# Fitting a nanobody to CusR, change by change

The starting design is a 123-residue nanobody (VHH) that rests its CDR3 loop against a largely hydrophobic surface of the DNA-binding transcriptional activator CusR, from Pseudomonadota. All structures and binding effects described here come from computational prediction, and none has been measured in a laboratory.

Target sequence, possibly a single domain of CusR: MTRGATRITLTSKEFTLLEFFLRHQGEVLPRSLIASQVWDMNFDSDTNAIDVAVKRLRAKIDNDFEPKLIQTVRGVGYMLEVPDGR

Starting nanobody: QVQLQESGGGLVQAGDSLRLSCAASGRTISTYLVGWFRQAPGKEREFVAASASGTYYADSVKGRFTISRNNAKNTVYLQMNSLKPEDTAVYYCVAASPYLAPLAEIAAAYNYWGQGTQVTVSS

Folding the sequences together gives this model.
Amino acid sequence: MTRGATRITLTSKEFTLLEFFLRHQGEVLPRSLIASQVWDMNFDSDTNAIDVAVKRLRAKIDNDFEPKLIQTVRGVGYMLEVPDGR
Amino acid sequence: QVQLQESGGGLVQAGDSLRLSCAASGRTISTYLVGWFRQAPGKEREFVAASASGTYYADSVKGRFTISRNNAKNTVYLQMNSLKPEDTAVYYCVAASPYLAPLAEIAAAYNYWGQGTQVTVSS
């Protein structure tokens, strides 16, 4: 399912992941939490799908733009943070 | 914080025009991503239009609706022409950081929402 703003096309999973990040702006989301909330998986599941989905999402909404919105928190998970402008 | 207040809604007939206004207060929104969403009874919120560096429209309203703003008045407008019964909905003014402009069609991107104004288009 896609919702293109400025011609961005997202798969259903990418949209769900992005919506989760947007609802939790500024919060570090552990990979296990993302797995349970977006993929309906427990923490024992293969979380490689999460990293692939984040990479794909970054390619669509982040790689060509500044500032970067999606941050990697090494060893923990990911965070979407909108800079607090001056 | 930004507070948004819509006005200009009402009951009109198919083919008519309406202009919605959205007054912003609390902060200047001149650089913000601003826009309009709508929600018909029993349906999910639907993107209508957004303005940032450019303007963006849902396919269902292209050519009929125009978003604009007056930064001196801190106000956003939605000009709605050639209204159809399917345009009947509560219309919400929305705003977010300009950094979220690539995500303008996603409701979750918007931090600030007005209370909504009802637009009803009878056949």

Numbering runs sequentially along each chain, without a standard antibody scheme. The binder's Leu103, Ile106, Ala108 and Ala109 gather around a target helix bearing Phe15, Leu18 and Leu22, with Leu103 also reaching the target's Ile61. The binder's Tyr99, Leu100 and Pro102 lie against target loops carrying Phe65, Pro67, Val82 and Pro83.

Each step makes one or more changes to the template, the best design so far, and is judged against it.

## Step 1: Y56N + S97E

The binder's Tyr56, in CDR2, has no lasting contact with the target, and Ser97, in CDR3, only grazes the target's Val82. What happens when they become asparagine and glutamate?

The pair is predicted to impair binding, and the template stays. The variant has no reliable placement on the target. A charge beside hydrophobic Val82 may be costly, but this step cannot separate the two changes.

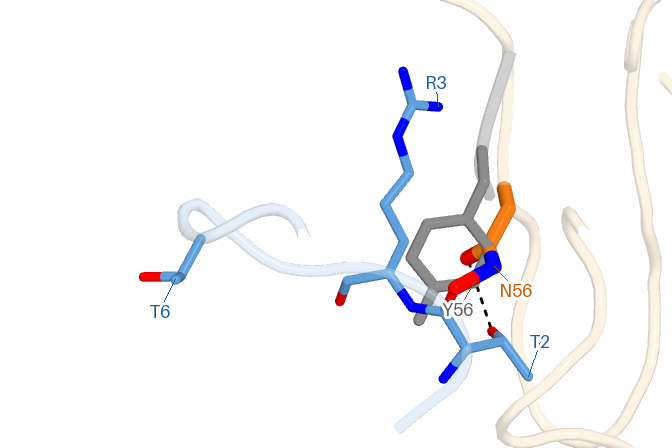
Y56N near the target's Thr2, Arg3 and Thr6, with the old side chain in gray, the new one in orange and target residues in blue. Throughout, dashed lines are the polar contacts of just the one model drawn; the text counts only contacts that most of the models share.

## Step 2: E105W + N111R

In CDR3, Glu105 brushes the target's Arg3 and Gly4, while Asn111 brushes its Gln25. How do tryptophan and arginine fare in their places?

Together they are predicted to be advantageous, and both enter the template. The binder shifts, Trp105 lies against the target's Met1, and the binder's Ser97 settles onto Val82. Arg111 finds no consistent partner. Trading a carboxylate for a broad ring plausibly buries more nonpolar surface, though neither change can be credited alone.

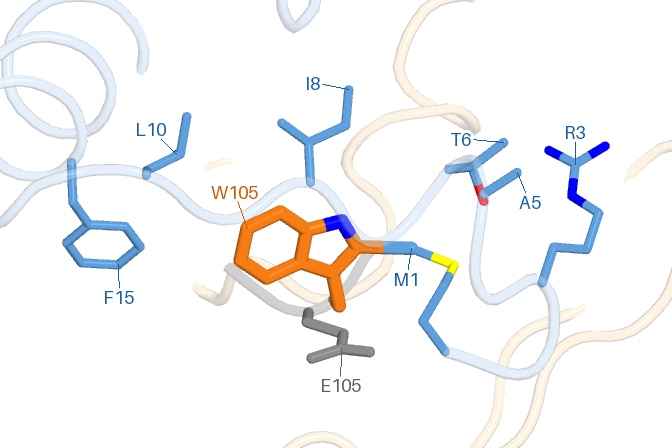
E105W among the target's Met1, Arg3, Ile8, Leu10 and Phe15.

## Step 3: L103Y + A108F

CDR3's Leu103 nestles among the target's Leu18, Leu22 and Ile61, and nearby Ala108 also touches Leu22. What comes of making both aromatic?

The combination is predicted to be severely damaging and is dropped. No dependable arrangement of the complex emerges. Two larger side chains may crowd the same helix, or the tyrosine hydroxyl may be stranded among hydrocarbons.

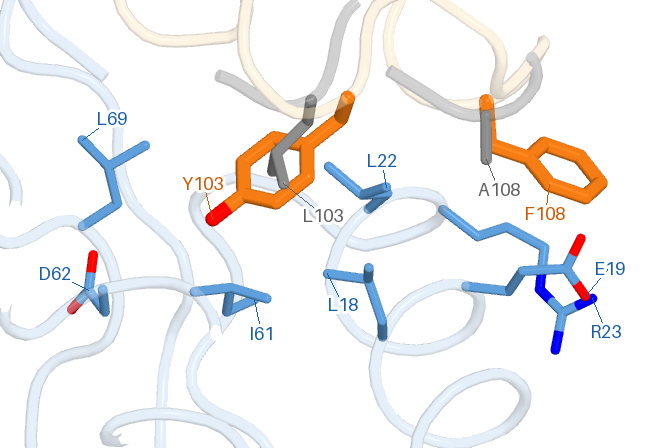
L103Y + A108F beside the target's Leu18, Glu19, Leu22, Arg23 and Ile61.

## Step 4: Y99V + A108L

Tyr99 in CDR3 covers the target's Pro67, Val82 and Pro83, while Ala108 sits on its Leu22. How does the interface respond when the first shrinks and the second grows?

This is predicted to impair binding, so the template is kept. Val99 retains the old partners and adds the target's Leu69, and Leu108 spreads over Glu19, Leu22 and Arg23. However, the binder moves: its Ile106 and Ala109 leave Leu22, and its Ser97 leaves Val82. The larger residue at 108 may push its neighbours off the helix, although Val99 could share the blame.

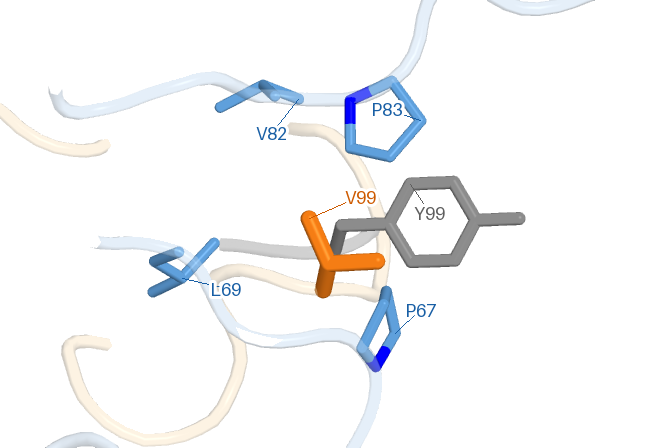
Y99V with the target's Pro67, Leu69, Val82 and Pro83.

## Step 5: Y57D + L103D

Tyr57 in CDR2 has only a glancing contact with the target's Met1, whereas Leu103 sits among its Leu18, Leu22 and Ile61. What does aspartate do at both positions?

Binding is predicted to be greatly impaired, and neither change is retained. The variant cannot be positioned with confidence. Asp103 is the likelier cause, since a carboxylate in that hydrophobic patch would give up water without gaining a partner, but its effect is not isolated.

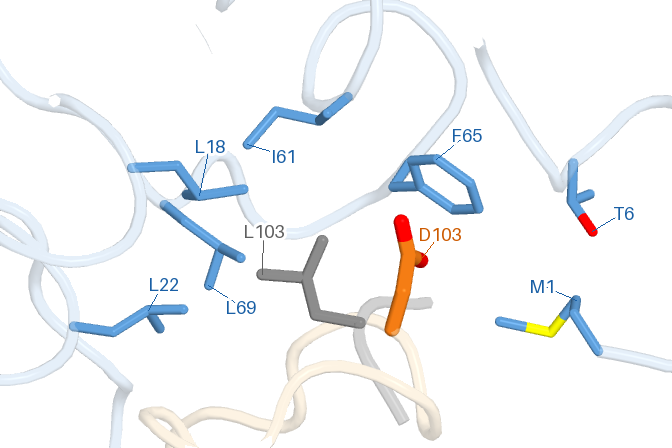
L103D, with the variant overlaid on the earlier design's pose, near the target's Leu18, Leu22 and Ile61.

## Step 6: T55M + L103W

Thr55 in CDR2 makes no regular contact with the target, and Leu103 meets its Leu18, Leu22 and Ile61. What follows from methionine at one and tryptophan at the other?

The pair is predicted to be damaging, and the template stands. Met55 remains unengaged. Trp103 keeps Leu18 and Ile61 but exchanges Leu22 for the target's Leu69, which suggests the double ring is too large to sit as leucine does. A new salt bridge between the binder's Arg27 and the target's Asp84 is not enough to compensate.

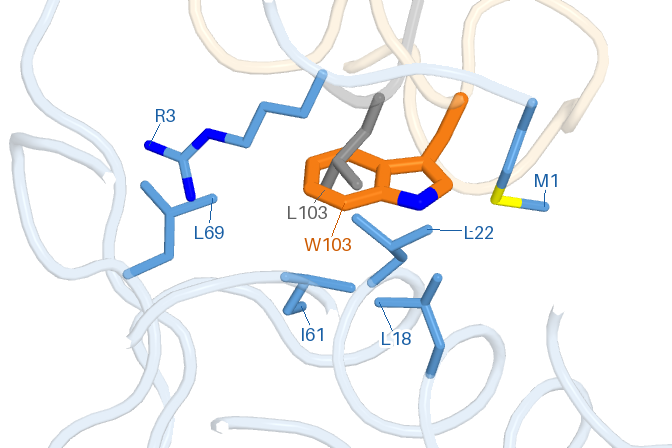
L103W among the target's Leu18, Leu22, Ile61 and Leu69.

## Step 7: S97Y

Ser97 in CDR3 now rests against the target's Val82. How does a tyrosine behave there?

This single change is predicted to impair binding heavily and is discarded. Tyr97 still touches Val82, but the binder shifts and its Leu100 loses hold of that same valine. The position appears to have little spare room.

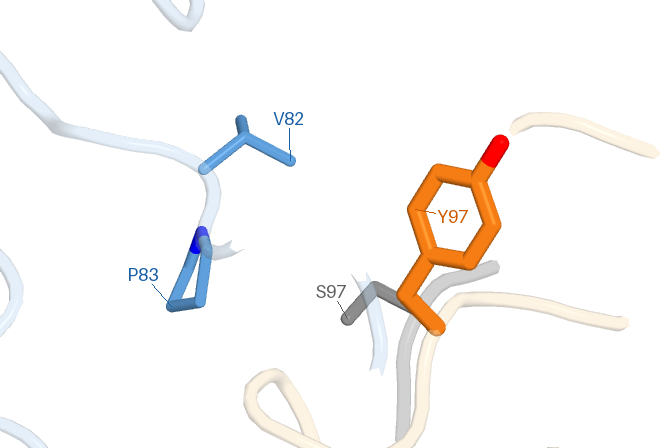
S97Y next to the target's Val82 and Pro83.

## Step 8: P102I

Pro102 in CDR3 leans on the target's Phe65. What is the effect of replacing its ring with a branched isoleucine?

Isoleucine is predicted to improve binding and joins the template. With a shift in the binder's position, Ile102 keeps Phe65 and also reaches the target's Ile8. It probably helps by spanning hydrophobic residues from separate target loops, and removing proline may also let the backbone adjust.

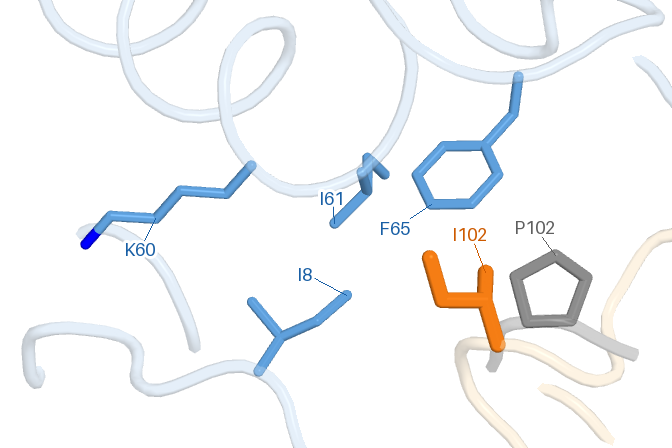
P102I with the target's Ile8, Lys60, Ile61 and Phe65.

## Step 9: Y56F

In the current template, Tyr56 of CDR2 touches the target's Ala5. What happens without its hydroxyl?

The change is predicted to be tolerated, with no clear gain, so tyrosine stays. Phe56 has no persistent contact, and a close approach of like charges between the binder's Arg27 and the target's Arg86 disappears. These peripheral effects may be minor, or they may cancel.

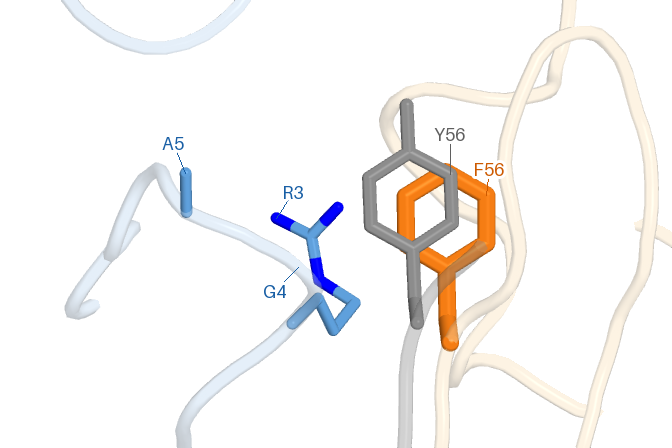
Y56F near the target's Arg3, Gly4 and Ala5.

## Step 10: Y112E

Tyr112 in CDR3 has no stable partner on the target. What does a negative charge do here?

Glutamate is predicted to be tolerated, leaving binding about level, and is not adopted. Glu112 also stays unengaged, which probably explains the indifference. Elsewhere, the binder's Arg111 gains a hydrogen bond to the backbone of the target's Gln25, its Arg27 moves away from the target's Arg86, and its Tyr56 releases Ala5.

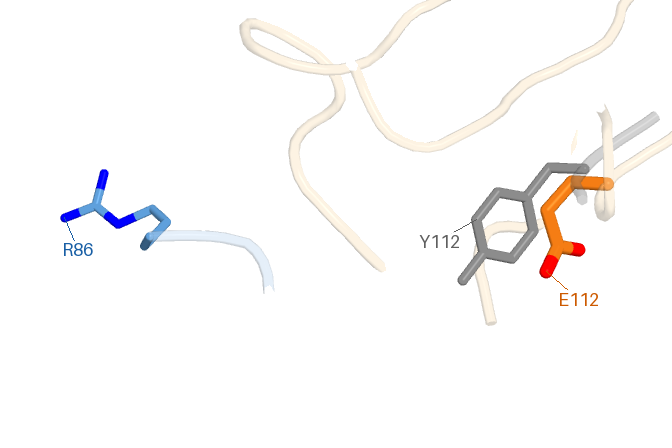
Y112E shown with the target's Arg86.

## Step 11: L103M

Leu103 still contacts the target's Leu18, Leu22 and Ile61. How does unbranched methionine compare?

Predicted binding is essentially unchanged, and leucine remains. Met103 meets the same partners, as might be expected of a flexible hydrophobic chain of similar size. The binder's Tyr56 and Leu100 lose the target's Ala5 and Leu69, respectively, at little apparent cost.

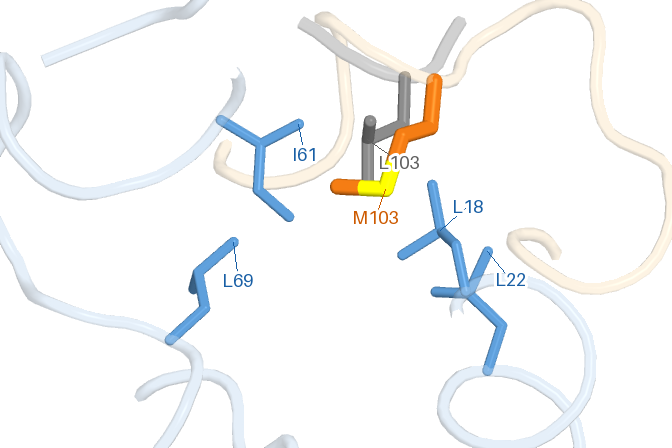
L103M among the target's Leu18, Leu22, Ile61 and Leu69.

## Step 12: S97E

Ser97 lies against the target's Val82. What does glutamate do there when it is the only change?

It is predicted to be highly damaging, and the template keeps serine. Glu97 still touches Val82, so the contacts alone do not explain the loss. A longer, charged side chain may be hard to accommodate against a nonpolar one. The result also makes S97E a plausible contributor to the decline in step 1.

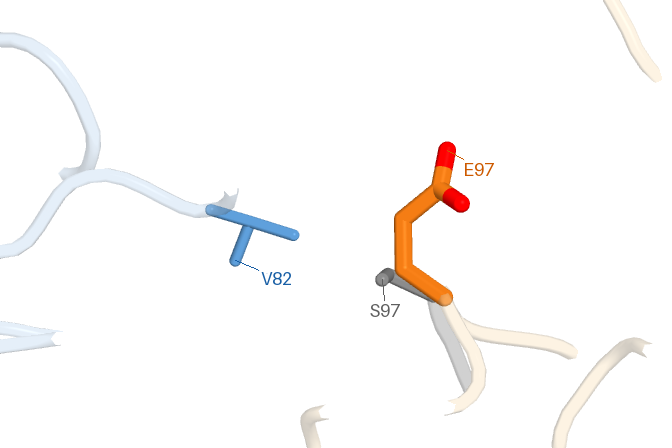
S97E against the target's Val82.

## Step 13: L103F

Leu103 fills the space by the target's Leu18, Leu22 and Ile61. How does phenylalanine fare in it?

The ring is predicted to be tolerated without being advantageous, so the template is unchanged. Phe103 preserves those contacts as the binder shifts. The binder's Ala109 gains a backbone hydrogen bond to the target's Gln25, while its Leu100 loses Leu69 and its Ile106 loses Leu18. An aromatic ring can evidently fit, which points toward the hydroxyl or A108F in step 3, though the template then was different.

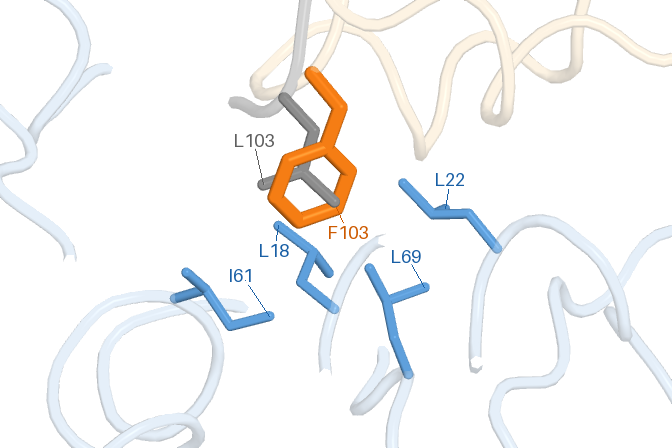
L103F with the target's Leu18, Leu22, Ile61 and Leu69.

## Step 14: Y99R

Tyr99 lies across the target's Pro67, Val82 and Pro83. What happens when a long, positively charged arginine takes over?

Arginine is predicted to be advantageous and becomes part of the template. The binder repositions, and Arg99 forms a salt bridge with the target's Asp62 and hydrogen bonds to the backbone of Ile61 and Pro67, while lying along Phe65, Pro67 and Leu69. The binder's Arg27 also draws away from the target's Arg86. Arginine probably suits this spot because its hydrocarbon stem fits the nonpolar surface while its charged tip finds polar partners.

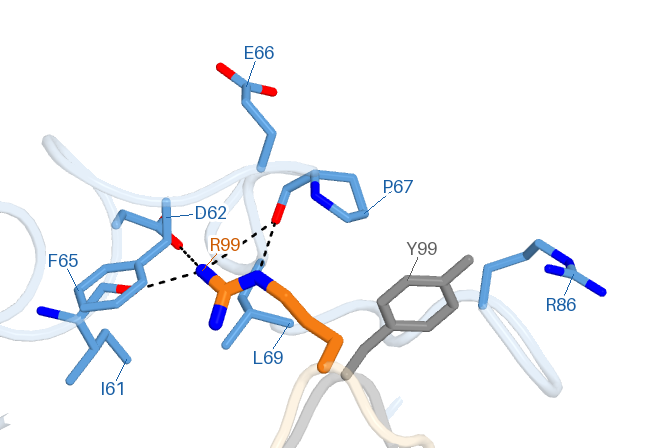
Y99R with the target's Ile61, Asp62, Phe65, Pro67 and Leu69.

## Step 15: R99Q + A109M

Arg99 now bonds to the target's Asp62 and the backbone of Ile61 and Pro67, while Ala109 in CDR3 just skims its Leu22 and Gln25. What do glutamine and methionine bring?

They are predicted to impair binding sharply and are rejected. The variant has no trustworthy bound position. Glutamine is shorter and neutral, so it cannot reproduce the salt bridge. Methionine may also crowd the helix, and the two effects cannot be told apart.

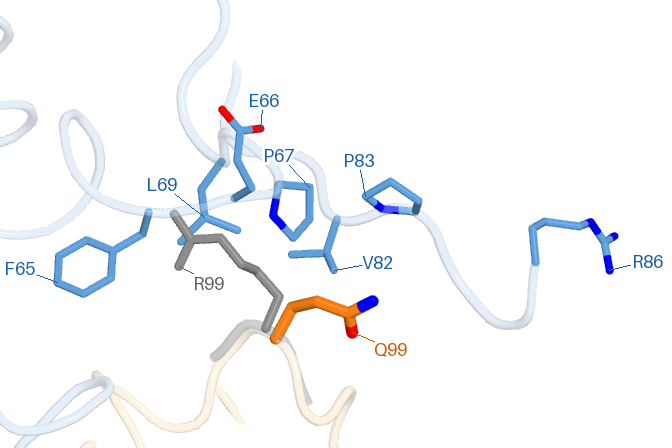
R99Q near the target's Phe65, Glu66, Pro67 and Leu69.

## Step 16: I106V + A109P

Ile106 in CDR3 presses on the target's Phe15 and Leu22, and Ala109 lightly contacts its Leu22 and Gln25. How do valine and proline affect this part of the loop?

A large loss of binding is predicted, and the template holds. The placement of the variant is too uncertain to interpret. Valine offers less hydrophobic reach, while proline removes a backbone hydrogen-bond donor and may distort the loop. Either or both could be responsible.

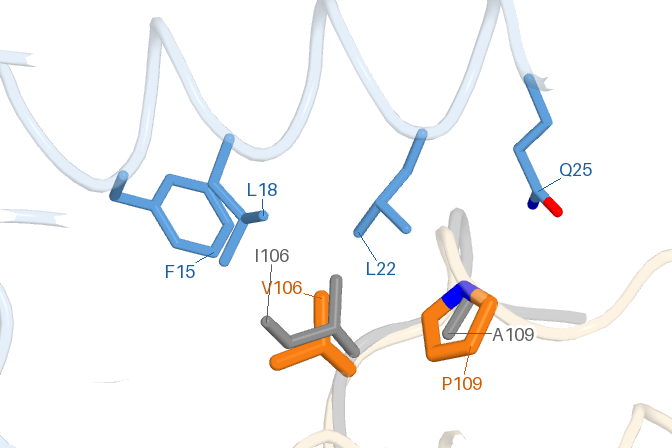
I106V + A109P, with the variant overlaid on the earlier design's pose, beside the target's Phe15, Leu18, Leu22 and Gln25.

## Step 17: S97D

In this template, Ser97 makes a hydrogen bond to the backbone of the target's Pro83. What does the short, acidic aspartate do instead?

Aspartate is predicted to be strongly damaging, and serine is kept. Asp97 touches the target's Val82 but loses the hydrogen bond. The binder's Arg99 gains contact with Pro83 while giving up the Asp62 salt bridge, the bond to Ile61 and its contact with Phe65. Together with tyrosine and glutamate, this suggests that position 97 takes poorly to extra bulk or negative charge.

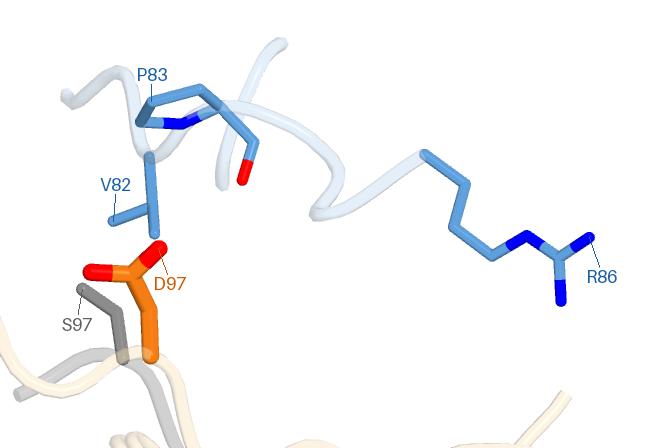
S97D beside the target's Val82, Pro83 and Arg86.

## The resulting design

The best design is the template from step 14, carrying Y99R + P102I + E105W + N111R. It is predicted to bind far better than the start, with moderate confidence in the modelled interface.

Final nanobody: QVQLQESGGGLVQAGDSLRLSCAASGRTISTYLVGWFRQAPGKEREFVAASASGTYYADSVKGRFTISRNNAKNTVYLQMNSLKPEDTAVYYCVAASPRLAILAWIAAAYRYWGQGTQVTVSS

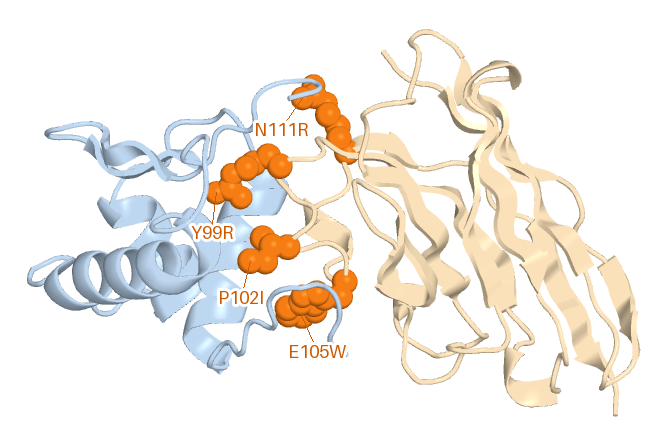
The whole final complex, with the target in pale blue, the binder in pale orange and side chains that differ from the start as orange spheres.

## What CusR asks of a binder

The predictions favor a CDR3 that combines hydrophobic packing with well-placed polar anchors. Arginine at binder position 99 reaches the target's Asp62 and nearby backbone, and a small, uncharged serine at 97 bonds to the backbone of Pro83.

Around these, the predictions favor nonpolar side chains. The binder's Leu100 meets the target's Leu69 and Val82, its Ile102 spans Ile8 and Phe65, and its Leu103 rests on Leu18, with methionine or phenylalanine tolerated there in an earlier template. The binder's Trp105, introduced alongside Arg111, ends up against the target's Leu10 and Phe15. Its Ile106 covers Phe15 and Leu22, and its small Ala108 sits on Leu22. At the rim, the binder's Tyr32, Tyr56 and Pro98 touch the target's Gly85, Arg3 and Arg86, respectively, and single changes at 56 and 112 make little predicted difference.

The clearest things to avoid are acidic or bulky residues at 97. On the weaker evidence of paired changes, the predictions also disfavor aspartate, tyrosine or tryptophan at 103, larger residues at 108 or 109, shortening Ile106 and giving up Arg99.